# Mutations in a Minibinder Against a Bacterial DUF4286 Family Protein

The target was a bacterial DUF4286 family protein.

Target sequence: MKYAIVITYSFHPAWLQKTWQEREDYTRIHVEPIFASYAGKVSVRLFDAEAFSTRYSDFMLLETEDLKDYYYMIETLRESQLFKDNLVEFKEVILGIEDGFRNYERDVLNHPNP

Starting binder sequence: GLVKAGKKVLKMLKEAGEIDEEILEELVEIFKEFYPYYLKSGDKDDAEIVAALARIVLAANRGDEEKAQELIEEFEEVVEEAAQ

This is the structural model for those sequences.
């Protein structure tokens, strides 16, 4: 069973005031190691969305087979310097199961899937 | 310091040639064991080693083997500079 999670978020003014180099140095030290520690368990893709939404500037797409891995990664992020410095705000969390209803039809209703 | 550990990781990566799922799992286990302690140390060389290793892991996790090989070269430079 494969889960997908979309988290939309925005940066607070303190982050936006940083230079490009300061932002790169910050993410390299305080953010990327957290994602790396969950490699193989939680896939992470980050997307710029500022031109496509007025409600958030970015979103991340996460995929995992075990929601515990997702949950622990998120708690690690919330304990990190990124959140302690109040640099980001999560807006919306969207969770889904890949092929969830199709698998229900196959496994519970005994309908063959094509 | 992380120089000795970094050299061991570098040797493993060079001997493997490519980062398959087994190598990735091993990297993550090594990374999780020392990254929290050494990231907090305030040692700039250790922080650079951790950051360089994290980028290899992230590229490998995306399946971007070409980028991962570039980052291994950068990791080697970081480890060698820290060893001086």
């Amino acid at each position: 069973m494969k889960y997908a999670i979309v988290i939309t978020y925005s940066f607070h003014p303190a982050w936006l005031q940083k230079t490009w180099q300061e932002r790169e140095d910050y993410t390299r030290i305080h953010v990327e190691p957290i994602f790396a520690s969950y490699a193989g368990k939680v896939s992470v893709r980050l997307f710029d969305a500022e031109a496509f939404s007025t409600r958030y500037s970015d979103f991340m797409l996460l995929e995992t087979e075990d929601l515990k891995d997702y949950y622990y990664m998120i708690e690690t992020l919330r304990e990190s310097q990124l959140f302690k410095d109040n640099l980001v705000e999560f807006k919306e969390v969207i969770l889904g199961i890949e092929d969830g209803f199709r698998n229900y039809e196959r496994d519970v209703l005994n309908h063959p899937n094509p | 310091g992380l120089v000795k550990a970094g050299k061991k990781v570098l040797k493993m990566l060079k001997e493997a040639g490519e980062i398959d799922e087994e190598i990735l799992e091993e990297l993550v286990e090594i990374f999780k064991e020392f990254y929290p302690y050494y990231l907090k140390s305030g040692d700039k060389d250790d922080a650079e080693i951790v950051a360089a290793l994290a980028r290899i892991v992230l590229a490998a996790n995306r399946g971007d083997e070409e980028k991962a090989q570039e980052l291994i070269e950068e990791f080697e430079e970081v480890v060698e500079e820290a060893a001086q």

All structures were computer models, and the effects on binding were predicted from them rather than measured.

## Leu58Asn and Asn61Ile

Leu58Asn with Asn61Ile was expected to hurt. Neither original residue, both in the binder's third helix, had touched the target consistently, and the variant could not be placed reliably. The contacts left the loss unexplained, and the starting design remained the template.

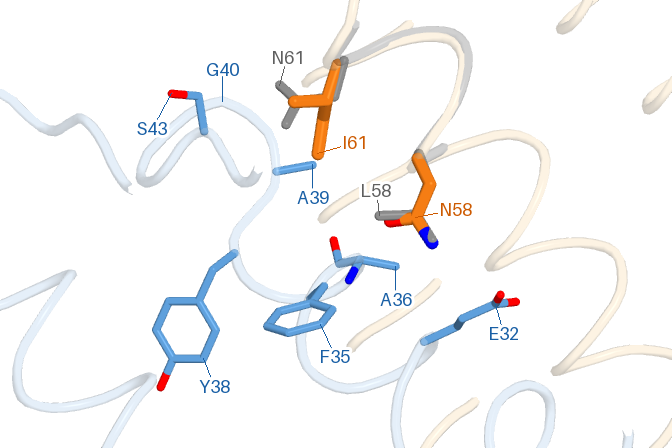
Leu58Asn and Asn61Ile overlaid on the earlier pose near target Glu32, Phe35, Ala36 and Ala39, with old side chains gray, new ones orange and target residues blue. Here and below, any dashes link polar atoms that lie close in one sampled model; a bond that most other predictions lack is treated as absent in the text.

## Val28Ala and Ala51Ser

Val28Ala and Ala51Ser came out ahead in the prediction and entered the template. Neither position had made steady contact before. Now Ala28, in the second helix, rested against target Ala39, while Ser51, in the third, grazed target Arg28. The smaller residue at 28 may have allowed a closer approach.

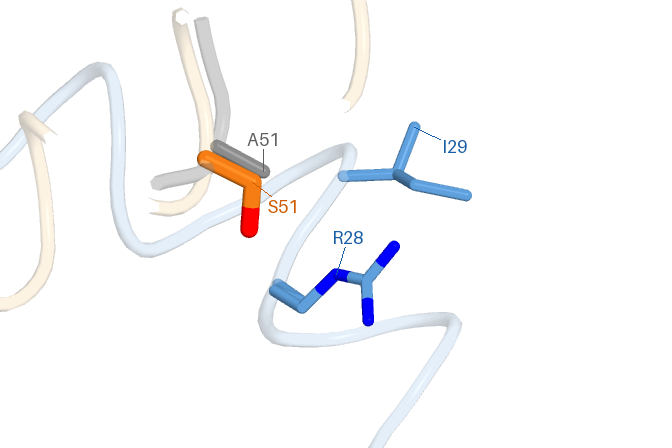
Ala51Ser beside target Arg28 and Ile29.

## Glu29Gly and Arg55Glu

Glu29Gly with Arg55Glu gave a predicted loss and an uncertain binding mode. Binder Glu29 had formed a salt bridge with target Lys41, as had Arg55 with target Glu32. Glycine removed one charge, and glutamate reversed the other, probably repelling its former partner.

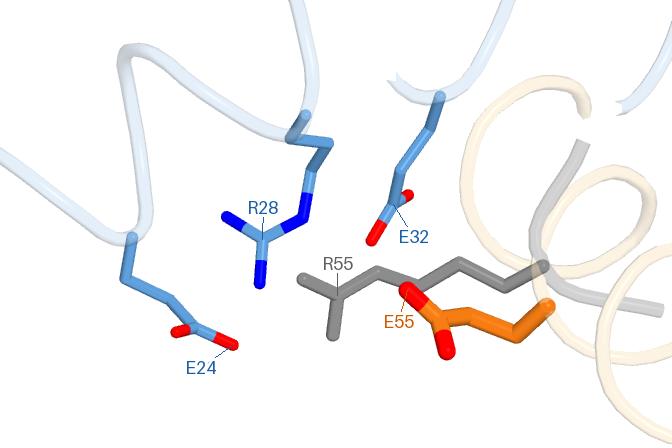
Arg55Glu near target Glu24, Arg28 and Glu32.

## Glu29Trp and Ala54Leu

Glu29Trp with Ala54Leu was expected to reduce affinity sharply. No dependable pose emerged. Tryptophan could not replace the salt bridge to target Lys41, and leucine may have crowded the spot where Ala54 had brushed target Glu32, Pro33 and Ala36.

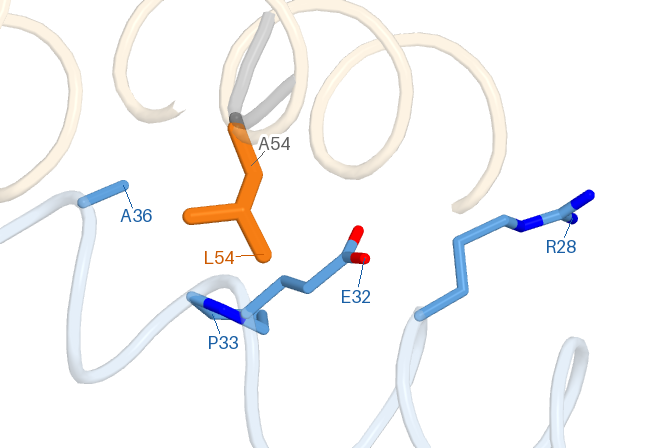
Ala54Leu overlaid on the earlier pose near target Glu32, Pro33 and Ala36.

## Ile56Val, Asn61Ala and Glu81Ala

Ile56Val, Asn61Ala and Glu81Ala came out behind in the prediction, with the binder's placement unresolved. Only Asn61 had engaged the target in the template, lying against Ala39 and hydrogen-bonding to the Gly40 backbone. Losing its amide was a plausible cause, although the other mutations could have contributed.

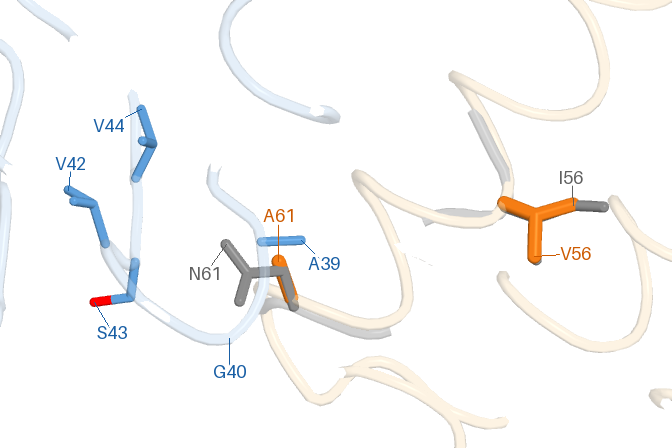
Asn61Ala and Ile56Val overlaid on the earlier pose near target Ala39, Gly40 and Val42.

## Lys32Ser and Tyr38Glu

Lys32Ser with Tyr38Glu was predicted to be harmful. Binder Lys32 had leaned on target Ser37, despite the like charge of nearby Lys41, and binder Tyr38 had covered target Ile29. The pose shifted, Ser32 met target Arg28, and Glu38 found no stable partner. New contacts from binder Tyr35 and Arg55 apparently did not compensate.

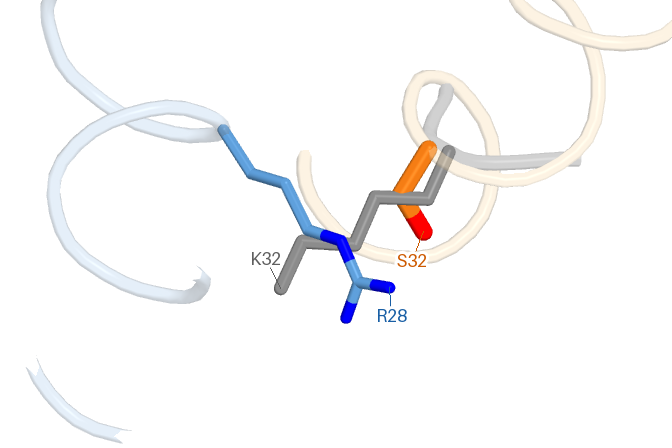
Lys32Ser near target Arg28, with the old binder overlaid on the new pose.

## Glu25Leu, Glu48Asp and Val57Ala

Glu25Leu, Glu48Asp and Val57Ala together were expected to hurt, and left the pose in doubt. Glu25 had only skimmed target Gly40, and Glu48 had lacked a regular partner. Val57 had sat against target Ala36, so trimming it may have cost useful nonpolar contact.

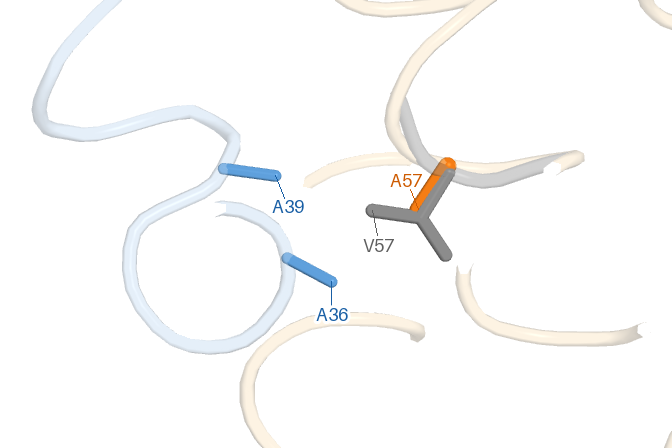
Val57Ala overlaid on the earlier pose near target Ala36 and Ala39.

## Glu29Asp and Asn61Pro

A large predicted loss followed Glu29Asp and Asn61Pro, and no reliable arrangement was found. Aspartate kept the charge but may have been too short to reach target Lys41. Proline removed the amide that had bonded to the target's Gly40 backbone, and could also have distorted the third helix.

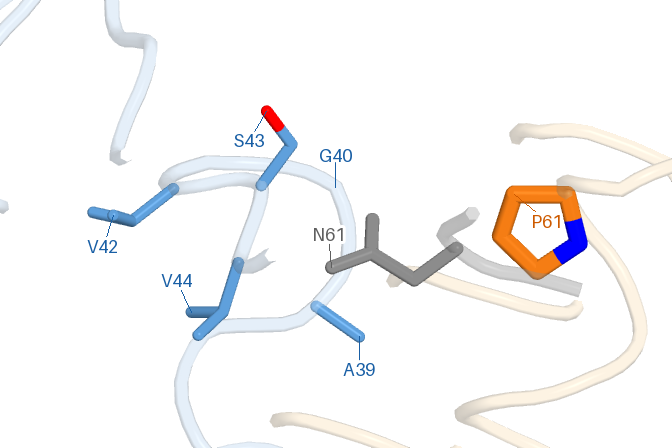
Asn61Pro near target Ala39, Gly40 and Val42.

## Glu25Lys, Phe31Val and Lys67Arg

Glu25Lys, Phe31Val and Lys67Arg were expected to enhance affinity greatly, and all were carried forward. Lys25 settled against target Gly40, which glutamate had only skimmed. Val31 kept phenylalanine's contacts with target Pro33 and Ser37 but gave up Ala36. Position 67, in the fourth helix, still made no steady contact.

Elsewhere, binder Ala28 reached target Ser37, binder Lys32 reached target Tyr38, and binder Tyr38 hydrogen-bonded to the target's Ile29 backbone. Removing the bulky ring may have seated the second helix more closely, though this step did not isolate that effect.

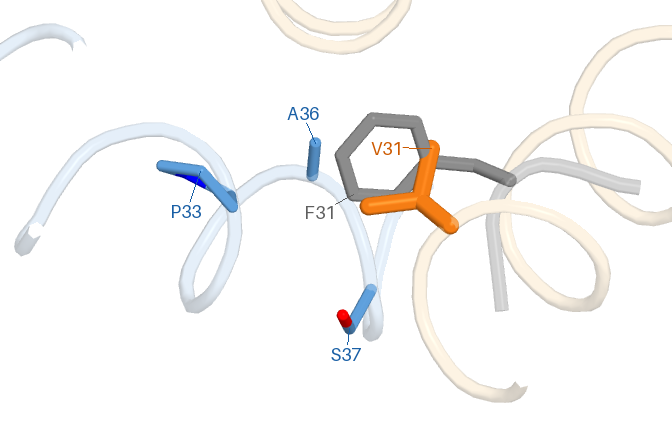
Phe31Val beside target Pro33, Ala36 and Ser37.

## Val31Ala and Ala47Gln

Val31Ala with Ala47Gln fell far behind in the prediction. Gln47 made fuller contact with target Ile29 than alanine had, but Ala31 traded target Pro33 and Ser37 for Ala36. Binder Ala28 also left target Ser37, and binder Tyr38 lost its hydrogen bond. Position 31 seemed to suit an intermediate size.

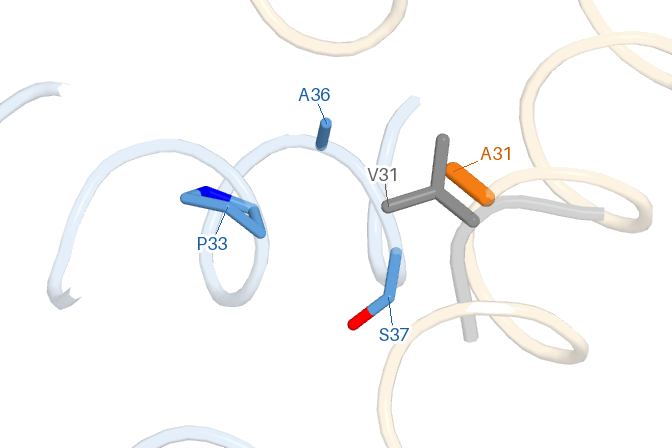
Val31Ala beside target Pro33, Ala36 and Ser37.

## Lys25Ile and Lys32Leu

Lys25Ile with Lys32Leu was predicted to be very harmful. The binder adopted a different pose: position 25 moved from target Gly40 to a glancing contact with Ile29, and position 32 from target Ser37 and Tyr38 to Arg28 and Glu32. The long, flexible lysines may have helped set the original alignment.

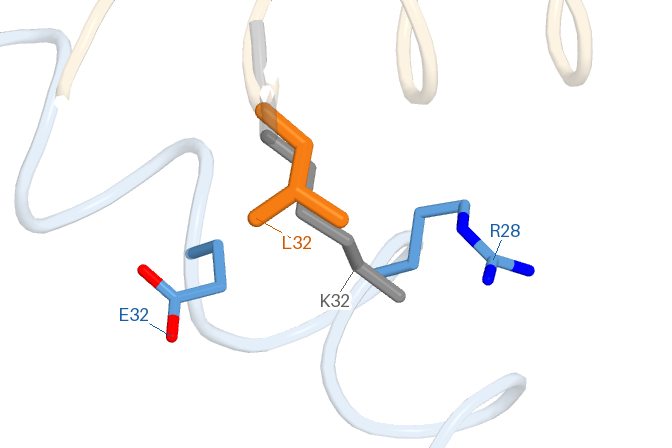
Lys32Leu near target Arg28 and Glu32, with the old binder overlaid on the new pose.

## Leu24Glu, Ala28Gln and Glu48Trp

Leu24Glu, Ala28Gln and Glu48Trp were expected to reduce affinity. Gln28 gained hydrogen bonds to the target backbone at Ala36, Ser37 and Ala39. Trp48 lay across target Asp25, Arg28 and Ile29, replacing a salt bridge to Arg28, while Glu24 lost leucine's contact with target Ala39.

The pose shifted, separating binder Lys25, Glu29 and Lys32 from target Gly40, Lys41 and Tyr38, respectively. These losses evidently outweighed the new bonds.

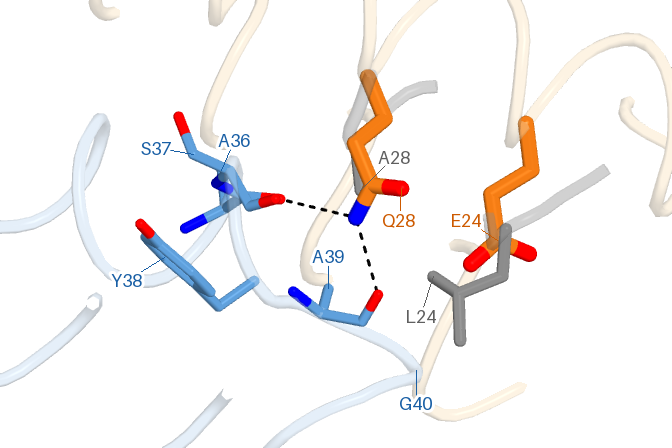
Ala28Gln and Leu24Glu along target Ala36 to Gly40.

## Glu21Lys and Tyr35His

Glu21Lys with Tyr35His yielded a predicted gain and became the template. His35 preserved tyrosine's packing against target Pro33 and Ile34 and added a hydrogen bond to the Ile29 backbone, probably because its smaller ring presented a well-placed donor. Lys21 lightly touched target Gly40, where glutamate had made no steady contact, and binder Leu24 also reached Gly40. Either mutation could have helped.

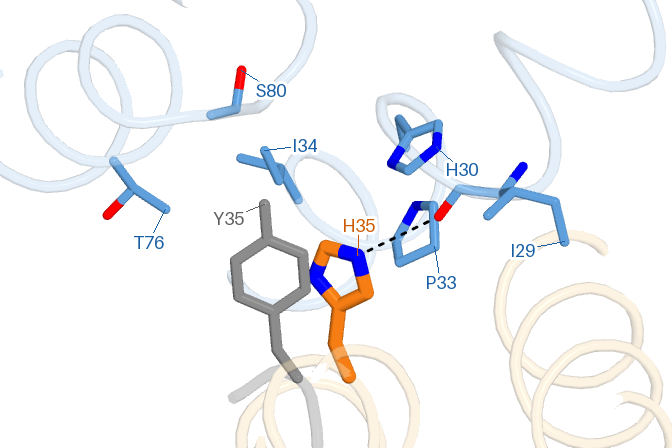
Tyr35His beside target Ile29, His30, Pro33 and Ile34.

## Ala47Ser and Ala54Glu

Ala47Ser with Ala54Glu was expected to hurt badly, and the binder had no trustworthy placement. Ala47 had just reached target Ile29, while Ala54 had rested on target Pro33. Glutamate likely brought too much bulk to that spot, along with a negative charge near target Glu32.

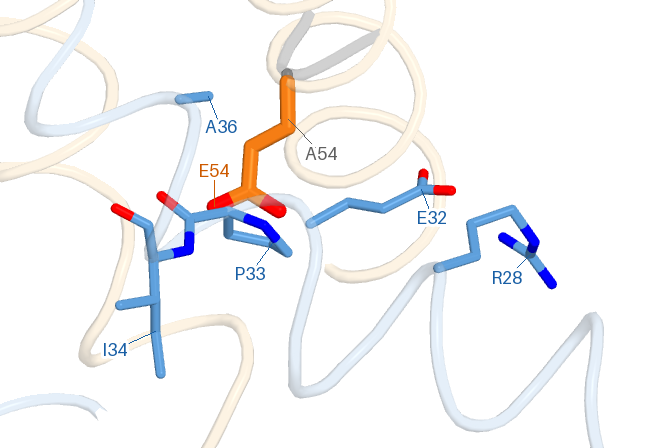
Ala54Glu overlaid on the earlier pose near target Glu32, Pro33 and Ala36.

## Glu48Gln and Ala54Leu

The prediction put Glu48Gln with Ala54Leu behind the template. Neutral Gln48 lost the salt bridge to target Arg28. Leu54 still touched target Pro33, but binder Val31 slid from Pro33 to Ala36, and binder Glu29 and Lys32 parted from target Lys41 and Tyr38. Leucine may have acted as a wedge, although binder Lys21 gained packing against target Gly40 and a salt bridge to Glu65.

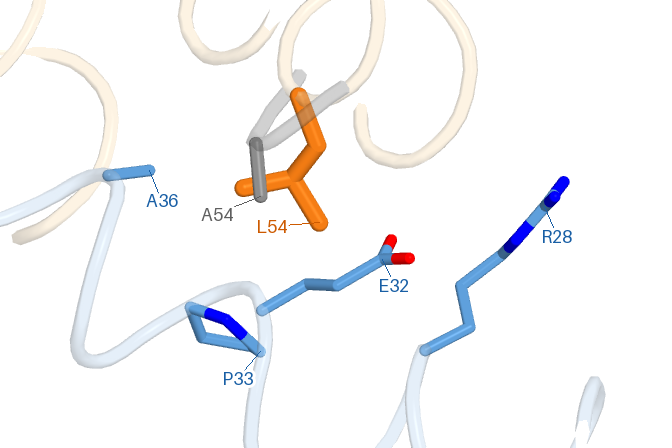
Ala54Leu near target Glu32, Pro33 and Ala36.

## Leu24Phe and Tyr38Asp

Leu24Phe with Tyr38Asp brought a large predicted loss. The binder took another pose, with Phe24 against target Ile29 instead of Ala39 and Gly40. Asp38 kept neither tyrosine's packing nor its hydrogen bond at Ile29. Like glutamate earlier, it seemed a poor partner for that nonpolar side chain.

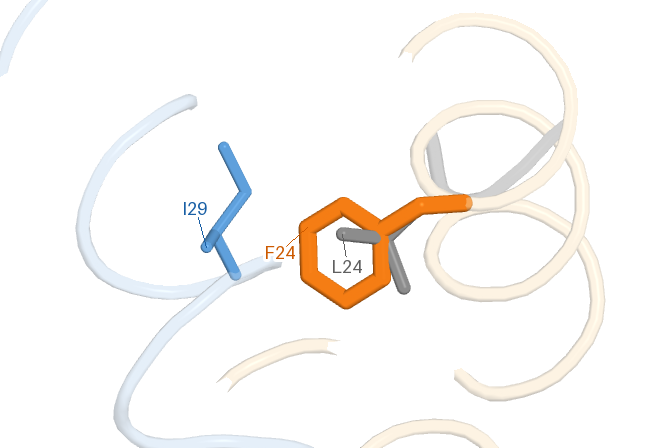
Leu24Phe near target Ile29, with the old binder overlaid on the new pose.

## Ala54Lys and Arg55Ile

Ala54Lys with Arg55Ile was expected to reduce affinity substantially. Lys54 left alanine's place on target Pro33, forming a salt bridge with Glu32 and a hydrogen bond to the Arg28 backbone. Ile55, however, lost arginine's salt bridges to target Glu24 and Glu32 and its packing against Arg28 and Glu32.

The pose shifted, and binder Glu29, Val31 and Lys32 lost target Lys41, Pro33 and Tyr38, respectively. A positive charge one position earlier apparently could not stand in for Arg55.

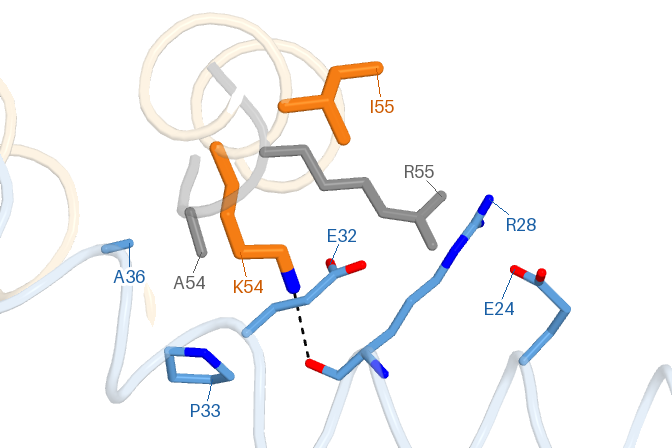
Ala54Lys and Arg55Ile near target Glu24, Arg28, Glu32 and Pro33.

## His35Phe and Asn61Ala

His35Phe with Asn61Ala was predicted to be harmful. Phe35 still lay against target Pro33 and Ile34 but could not hydrogen-bond to the Ile29 backbone. Ala61 merely grazed target Ala39, without asparagine's bonds to the Gly40 and Val42 backbone. Binder Val31 gained target Ala36, but binder Leu24 and Lys25 left Gly40. The missing polar groups had probably served as anchors.

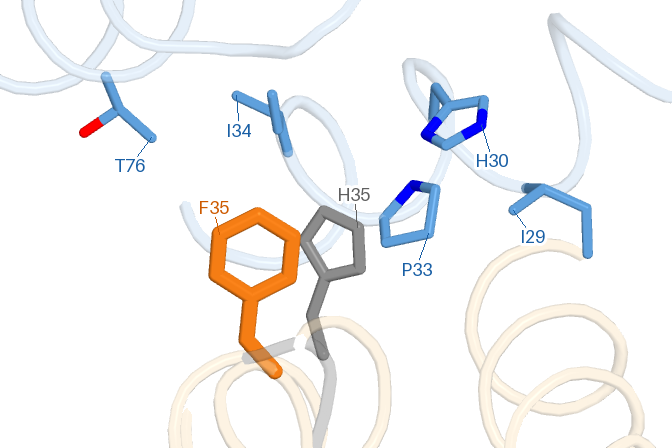
His35Phe beside target Ile29, Pro33 and Ile34.

## The final design and what the target favored

The best design combined Glu21Lys, Glu25Lys, Val28Ala, Phe31Val, Tyr35His, Ala51Ser and Lys67Arg. It came out far ahead of the start in the prediction, with a confidently modelled interface.

Final binder sequence: GLVKAGKKVLKMLKEAGEIDKEILKELAEIVKEFHPYYLKSGDKDDAEIVSALARIVLAANRGDEERAQELIEEFEEVVEEAAQ

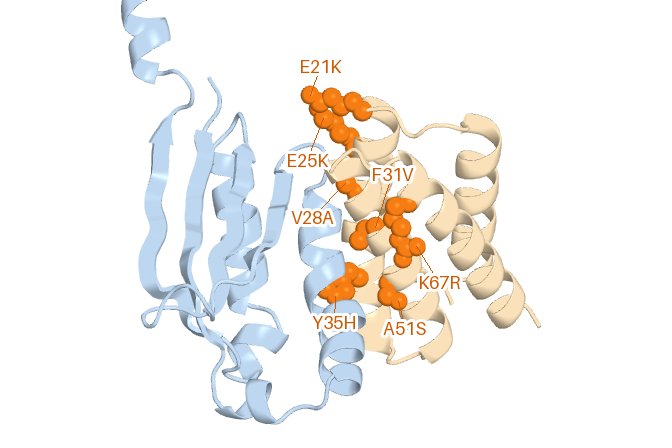
The final complex, with the target pale blue, the binder pale orange and side chains that differ from the start as orange spheres.

The predictions favored the binder's second and third helices fitting closely around the target's helical stretch from Glu24 to Tyr38 and the loop beyond. Because mutations came in groups, individual preferences remained inferences.

Near target Pro33, Ser37 and Ala39, the favored binder side chains were compact: alanine at 28 and 54, and valine at 31. Leu24, Val57 and Leu58 supplied further nonpolar packing, while Lys25, Lys32 and Ser51 lay against target Gly40, Ser37 and Arg28, respectively.

Binder hydrogen-bond donors were favored where the target offered backbone: His35 and Tyr38 at Ile29, and Asn61 at Gly40 and Val42. Complementary charges paired binder Glu29 with target Lys41, Glu48 with target Arg28, and Arg55 with target Glu24 and Glu32.

The predictions argued against enlarging binder position 54, shrinking 31 to alanine, placing acids at 38, replacing Lys32 or Asn61, and disturbing those salt bridges. They also disfavored new contacts gained by displacing the binder from this alignment.